# Antibody mutations against an ABM domain-containing protein

The target was an ABM domain-containing protein from Chloroflexota.

Target sequence: MLHSQLIAPRRCSMFGSVFRMLVKPGAKQQVMRLMDDEMKLRTIPGFHAAYVFDTGGDELWGVAVFQNEKAYRDNASDPVQEEWYRKLRSLLQADPEWHDGSIQAWHPEDVIVKV

Starting antibody Fv, numbered sequentially along each chain: VH: QVQLQESGPGLVAPSQSLSITCTVSGFSLAYYKVNWVRQPPGKGLEWLGMIYGNDTTKYNSALKSRLSISKDNSKSQVFLKMNSLHTDDTARYYCARSEKLPPKYWGQGTTVTVSS VL: DIVLTQSPASLSASVGETVTITCRASGNIDIFLAWYQQKQGKSPQLLVYYTDELADGVPSRFSGSGSGTQYSLKINSLQPDDFGSYYCQHVGSTYTFGGGTKLEIK

Computed backbone of the complex, before any changes:
């Protein structure tokens, strides 16, 4: 960063969860497909981004981000989301560990795009 | 904390309608489901229906034609209406909150007797 | 609709015994079964959800198991406070309760 362009952390109203899933042995690819299909087949109001990390073994970590807490909670209480969640939960060894919270800082890189 | 409390008429005549109010506190009806469950004297539990945060409802298929569940988020109240009462509808009526878990937080229930 | 059949309908046991209550579903219900305890004159209390997950505050002497159409609640080392009625519930496409099992002190 150039000295004259030092920027305070960006203010953010985004809200989401960091979560851990322990997947049933052999079901990791089914979980990945289920999550991918949800994103491709359903428009989710206020959805911003999601990332799923394969951390090895039977473990997956994820981050889901919504534009605000209301959007996050509206999705969490949606009957369509509940149906999808039941499919997911049947592939897991236990409930996911959910760590819900507000995003305090977000620093997107200004990309000088080669494209 | 999370509390639910039922309030109903006590005694109702056959063929009339039953109206019960569930008043909640400690959570938002916009984001949680509320279930209705009844229990006739000396008998088991029977699920009646539920209402989602977005006002979607589901009902016990055997009772669906007689049931209506609604709510007023601003008053923190959920309403159960049952039409065409019969003496077999005599029971203790509960409301209970769920989200992703089965109902965990229950009201104490209110007894409704259907009798001439 | 799914029908749940609990057995036995009633059971007598002594403090310190281990008991098992069963719930049979009319079709495959996967993991989506819950267990409740109801003491005389009280509201139901959730014990187990998703077949084998203990609800918060439930003693570890309670355990759930099963798959497909056969499910069980096991209570190790019965305590005086464990006597009452027990109900299973399907918590998936339907929300049907089983008929109940009354557990009485011998």
């Amino acid at each position: 960063m150039l000295h004259s362009q030092l920027i305070a952390p960006r203010r953010c109203s985004m809200f989401g969860s960091v979560f851990r899933m322990l997947v049933k042995p052999g079901a990791k690819q089914q979980v990945m497909r289920l999550m991918d299909d949800e994103m491709k087949l359903r428009t989710i109001p206020g959805f911003h981004a999601a990332y799923v990390f394969d951390t090895g073994g039977d473990e997956l970590w994820g981050v889901a981000v919504f534009q605000n807490e209301k959007a996050y909670r509206d999705n969490a209480s949606d009957p369509v989301q509940e149906e999808w969640y039941r499919k997911l939960r049947s592939l897991l060894q236990a409930d996911p560990e959910w760590h819900d919270g507000s995003i305090q800082a977000w620093h997107p890189e200004d990309v000088i795009v080669k494209v | 904390q999370v509390q639910l409390q039922e309030s109903g008429p006590g005694l109702v005549a056959p063929s009339q309608s039953l109206s019960i109010t569930c008043t909640v506190s400690g959570f938002s009806l916009a984001y949680y489901k509320v279930n209705w469950v009844r229990q006739p004297p000396g008998k088991g539990l029977e699920w009646l229906g539920m209402i989602y945060g977005n006002d979607t409802t589901k009902y016990n298929s055997a009772l669906k034609s007689r049931l209506s569940i609604s709510k007023d988020n601003s008053k923190s109240q959920v309403f159960l209406k049952m039409n065409s009462l019969h003496t077999d509808d005599t029971a203790r009526y509960y409301c209970a909150r769920s989200e992703k878990l089965p109902p965990k937080y229950w009201g104490q229930g209110t007894t409704v007797t259907v009798s001439s | 609709d799914i029908v749940l059949t609990q057995s036995p309908a009633s059971l007598s046991a002594s403090v310190g015994e281990t008991v098992t209550i069963t719930c049979r579903a009319s079709g495959n219900i996967d993991i989506f079964l819950a267990w409740y305890q109801q003491k005389q004159g009280k509201s139901p209390q959730l014990l187990v959800y998703y077949t084998d997950e203990l609800a918060d505050g439930v003693p570890s002497r309670f355990s759930g198991s099963g798959s497909g159409t056969q499910y069980s609640l096991k209570i190790n080392s019965l305590q005086p406070d464990d006597f009452g009625s027990y109900y299973c519930q399907h918590v998936g496409s339907t929300y049907t309760f089983g008929g109940g099992t009354k557990l009485e002190i011998k």

The structures and binding effects described here, however plausible, were computed and not measured.

## The VH side, near target P79 and E82

The predicted outcome of VH Y52R with VL Y49F was a large loss of binding. VH Y52, in CDR-H2, had packed against target P79 and E82 and hydrogen-bonded to E82, while framework residue VL Y49 had hydrogen-bonded to target D95. The variant could not be placed reliably, perhaps because both tyrosine hydroxyls were gone.

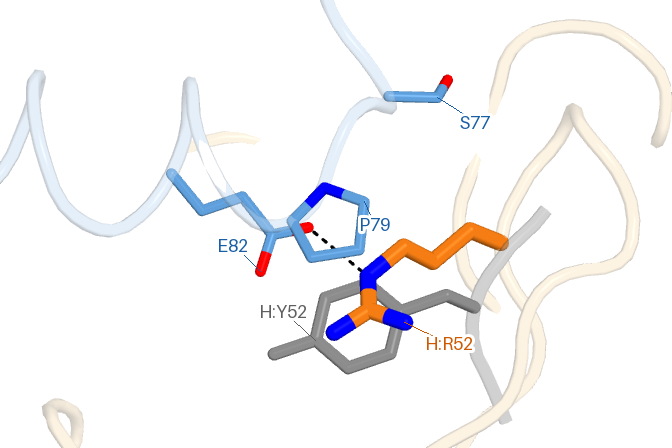
VH Y52R near target S77, P79 and E82, with the old side chain gray, the new one orange and target residues blue. The close-ups each come from a single predicted structure, whose polar contacts are dashed; the description keeps to bonds found in a majority of the models.

The computed effect of VH Y31F with VH Y52W, judged against the starting design, was a reduction in binding. VH Y31, in CDR-H1, had rested against target R73. The new contacts were uncertain, but keeping both positions aromatic was apparently not enough.

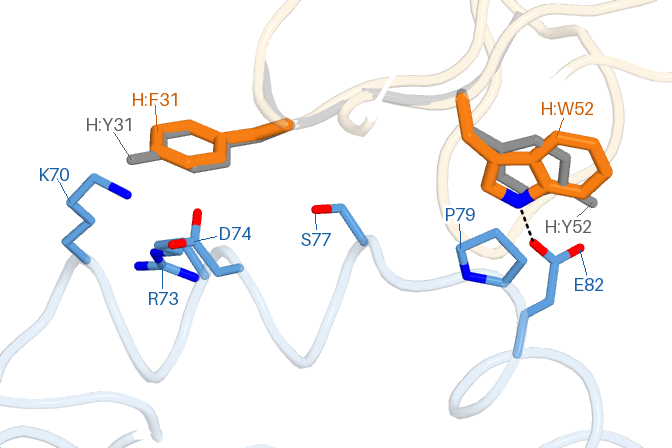
VH Y31F and Y52W near target R73, P79 and E82.

## The loops around target R86 and R89

When VL I31F and VL Y50R were modeled, the complex was greatly destabilized. Both original residues, in CDR-L1 and CDR-L2 respectively, had packed against target R89. No dependable pose emerged, though a new arginine beside R89 may have brought charge repulsion.

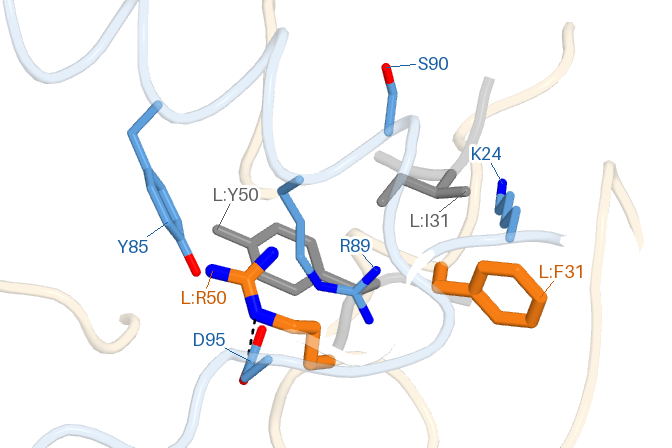
VL I31F and Y50R near target Y85, R89 and S90.

For VL E53D with VL S93K, the bottom line was improved predicted binding. The shorter aspartate kept the salt bridge to target R89 and remained near the like-charged target D95. VL K93, in CDR-L3, grazed target E83 and R86, where serine had made no lasting contact. Elsewhere, VH K58 was no longer close to the similarly positive R86, but VL Y95 lost its hydrogen bond to that arginine. Reduced repulsion may have helped, and both mutations were carried forward.

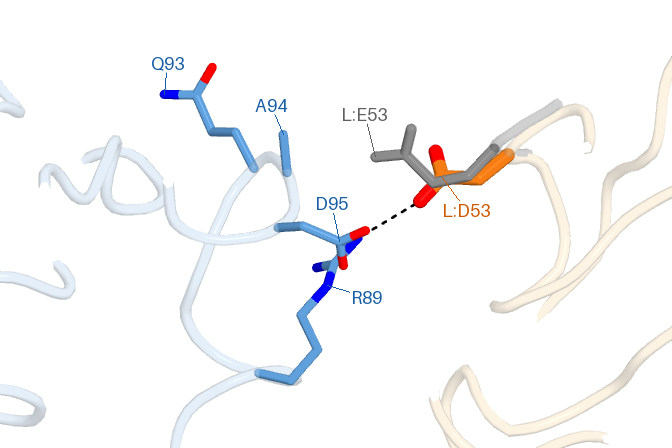
VL E53D near target R89 and D95.

For the VL I31Q and VL Y50Q variant, predicted affinity declined sharply from the best design so far. VL I31 had lain against target R89 and S90, and VL Y50 against R89. The new arrangement was unresolved, but polar amides may have been poor partners for the arginine's hydrocarbon stem.

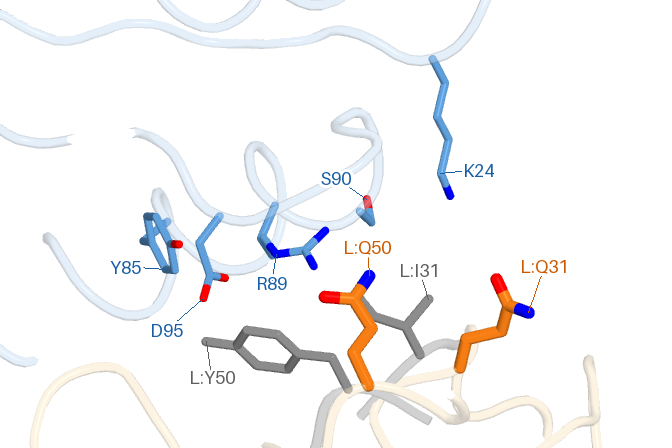
VL I31Q and Y50Q, laid onto the earlier design's pose, near target R89 and S90.

The outcome of VH K33R with VL Y50K was a large computed loss of binding. VH K33, in CDR-H1, had formed a salt bridge with target E82 while lying near the like-charged R86. The model gave no trustworthy placement. Arginine might have crowded that site, or the new VL lysine might have repelled target R89.

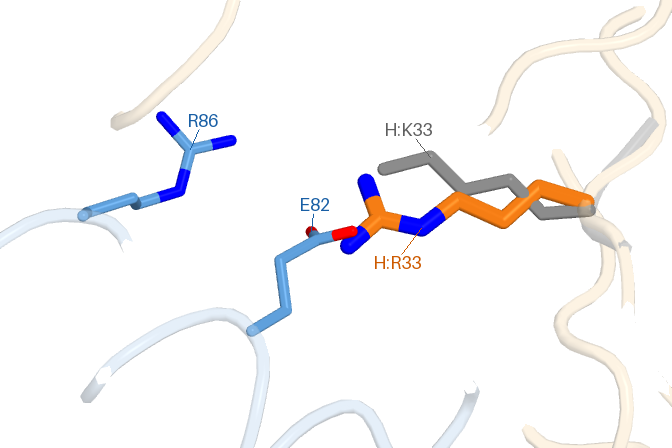
VH K33R, laid onto the earlier design's pose, near target E82 and R86.

## CDR-H3 and the flanking loops

The predicted effect of VH L101F with VL D52S was an improvement on the best design so far. VH L101, in CDR-H3, had packed against target E82 and R86, yet phenylalanine made no consistent contact. Neither residue at VL position 52 did either, so the contacts left the gain unexplained. Both mutations were retained.

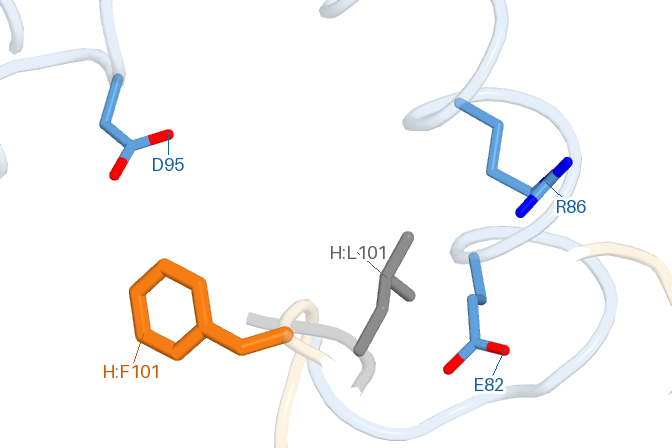
VH L101F near target E82, R86 and D95.

Modeling VL D30Y with VL I31S strongly destabilized the complex. VL D30 had only brushed target S90, whereas VL I31 had packed against target R89 and S90. Without a reliable pose the cause was uncertain, although serine offered much less nonpolar surface than isoleucine.

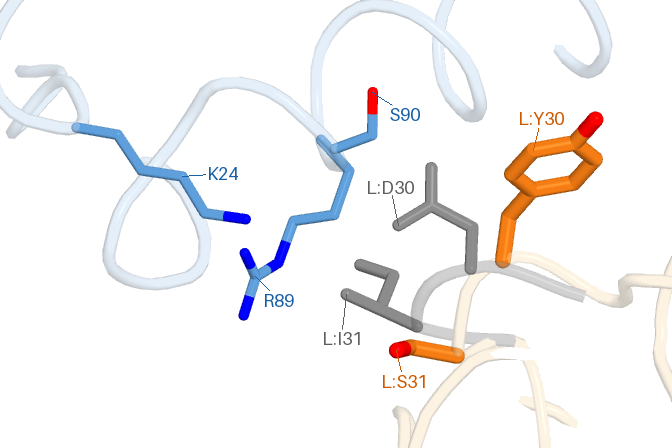
VL D30Y and I31S near target K24, R89 and S90.

The bottom line on VH Y31I with VL D53N was poorer predicted binding. VH I31 still packed against target R73 and added a backbone hydrogen bond with target S77. VL N53 no longer presented a negative charge to target D95, but it exchanged the salt bridge with target R89 for a hydrogen bond. Losing that charge pairing may have outweighed the benefits.

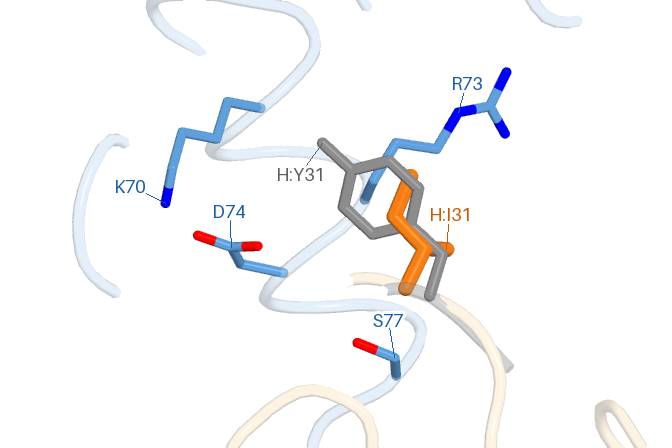
VH Y31I near target R73, D74 and S77.

## The VL surface, from target R86 to D95

With VL F32L and VL Y50V, computed affinity fell steeply. VL F32, in CDR-L1, had covered target R86 and S90, but leucine reached only R86. Valine still touched target R89, and VH F101 gained packing against target Y85, R86 and R89. However, VL I31 lost contact with R89, and VL V91 lost its backbone hydrogen bond to R86. The smaller pair seemed to disturb how neighboring residues fitted.

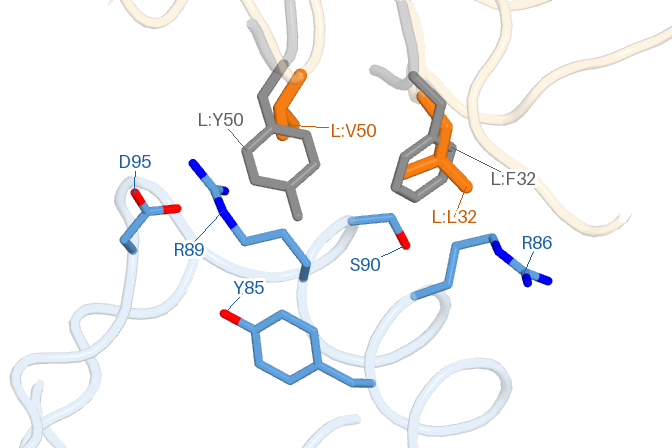
VL F32L and Y50V near target R86, R89 and S90.

The predicted outcome of VL F32I with VL Y49F was a major loss of binding. These mutations removed the ring lying against target R86 and S90 and the hydroxyl available to target D95. Either could have mattered, and the variant's position on the target remained unclear.

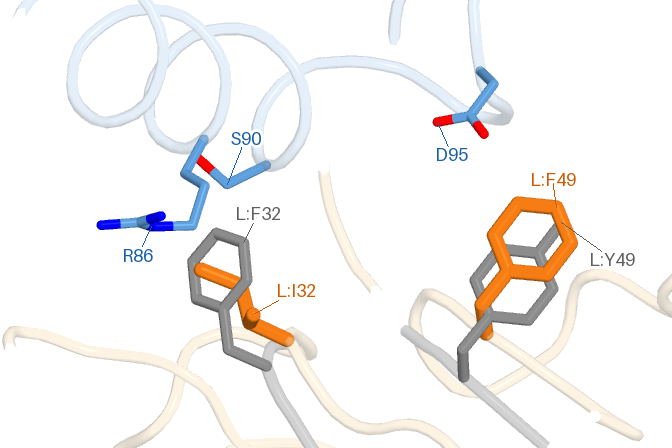
VL F32I and Y49F near target R86, S90 and D95.

The effect of VH P102S with VL Y50I, judged against the best design so far, was an improvement in computed binding. Isoleucine preserved the packing against target R89, while VH position 102 had no stable target contact before or after. Nearby, VH K100 gave up packing against target Y85 and a hydrogen bond to the backbone of target A76, and formed a salt bridge with target D95. VH F101 gained packing against target E82 and Y85.

Removing proline may have freed CDR-H3 to settle differently, though neither mutation was tested alone. Both were carried forward.

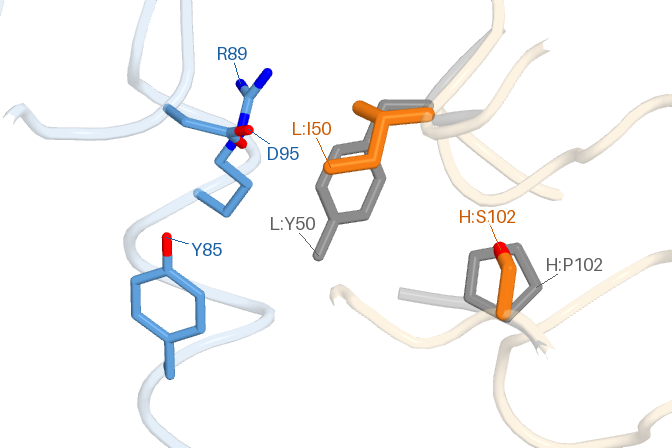
VH P102S and VL Y50I near target Y85, R89 and D95.

## The VH aromatics and their partners

When VH Y31F and VH F101Y were modeled, the complex was markedly destabilized. VH position 31 kept its contact with target R73 but lost D74, while VH position 101 kept target Y85 and R86 but lost E82. Removing one hydroxyl and adding another apparently left the rings less well seated.

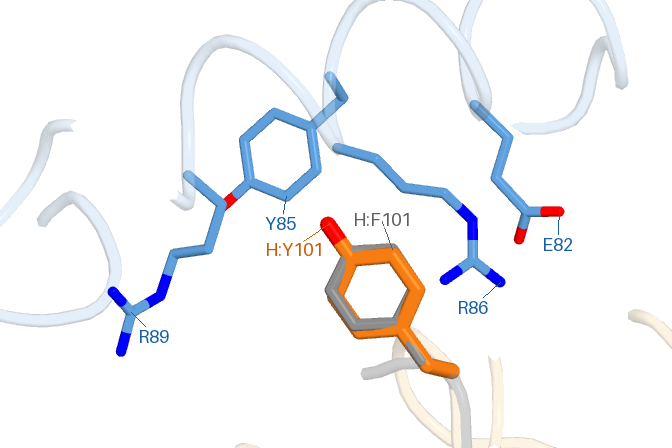
VH F101Y near target E82, Y85, R86 and R89.

For VH Y52Q with VL I31W, the bottom line was much poorer predicted binding. No convincing pose was found. Glutamine lacked the ring that had lain against target P79 and E82, and tryptophan may have been too bulky for isoleucine's place beside target R89.

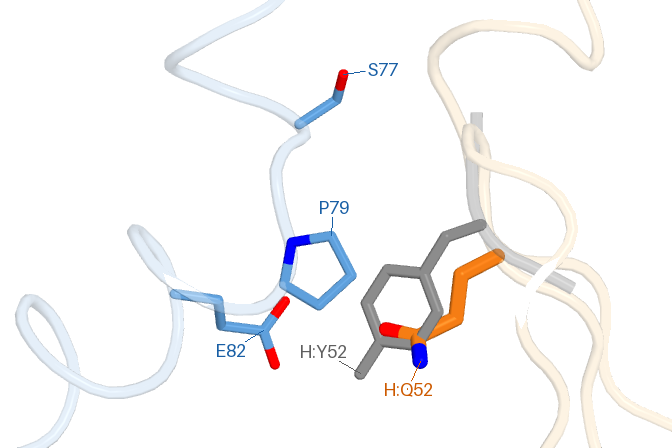
VH Y52Q near target S77, P79 and E82.

For the VH Y52H and VL Y49I variant, expected affinity dropped substantially. Histidine still touched target P79 but lost both the packing and the hydrogen bond with target E82. Isoleucine could not replace the hydrogen bond to target D95. VL F32 gained contact with target R89, which apparently did not compensate.

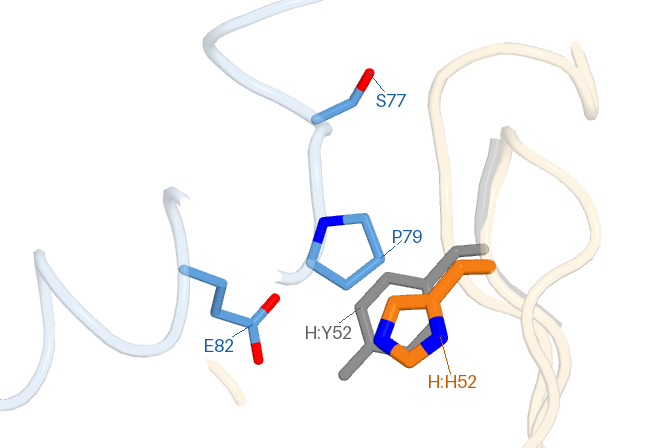
VH Y52H near target S77, P79 and E82.

The outcome of VH Y31F with VH N54D was a large predicted loss of binding. VH Y31 had packed against target R73 and D74, and VH N54, in CDR-H2, against target P79. The new contacts could not be established, but an added negative charge may have been unwelcome near target D78.

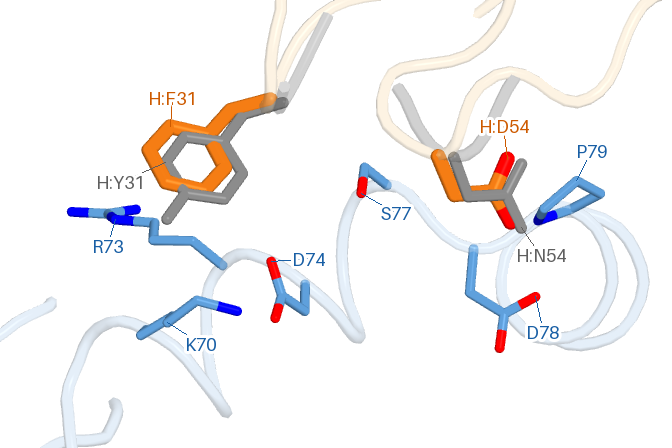
VH Y31F and N54D near target R73, D74, D78 and P79.

## What the target favored

The best design overall carried VH L101F and P102S with VL Y50I, D52S, E53D and S93K. It was predicted to bind far better than the starting antibody, with moderate confidence in the modeled interface.

Final sequence: VH: QVQLQESGPGLVAPSQSLSITCTVSGFSLAYYKVNWVRQPPGKGLEWLGMIYGNDTTKYNSALKSRLSISKDNSKSQVFLKMNSLHTDDTARYYCARSEKFSPKYWGQGTTVTVSS VL: DIVLTQSPASLSASVGETVTITCRASGNIDIFLAWYQQKQGKSPQLLVYITSDLADGVPSRFSGSGSGTQYSLKINSLQPDDFGSYYCQHVGKTYTFGGGTKLEIK

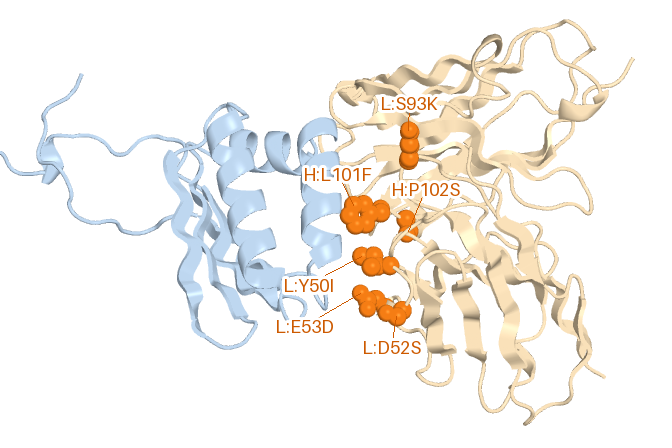
The final complex, with the target pale blue, the binder pale orange and side chains that differ from the start as orange spheres.

Because mutations came in pairs, preferences at single positions remained inferences. On VH, the predictions favored Y31 against target R73 and D74, Y52 against P79 and E82, neutral N54 beside P79, and F101 across E82, Y85 and R86. Lysines at VH 33 and 100 supplied salt bridges to target E82 and D95 respectively.

On VL, they favored isoleucines at 31 and 50 and an aspartate at 53 around target R89, the F32 ring against target R86, and the Y49 hydroxyl toward target D95. The models argued against replacing VH Y31, VH Y52 or VL Y49, shrinking VL F32, neutralizing VL D53, or putting polar, positive or bulkier side chains in place of the isoleucines beside target R89.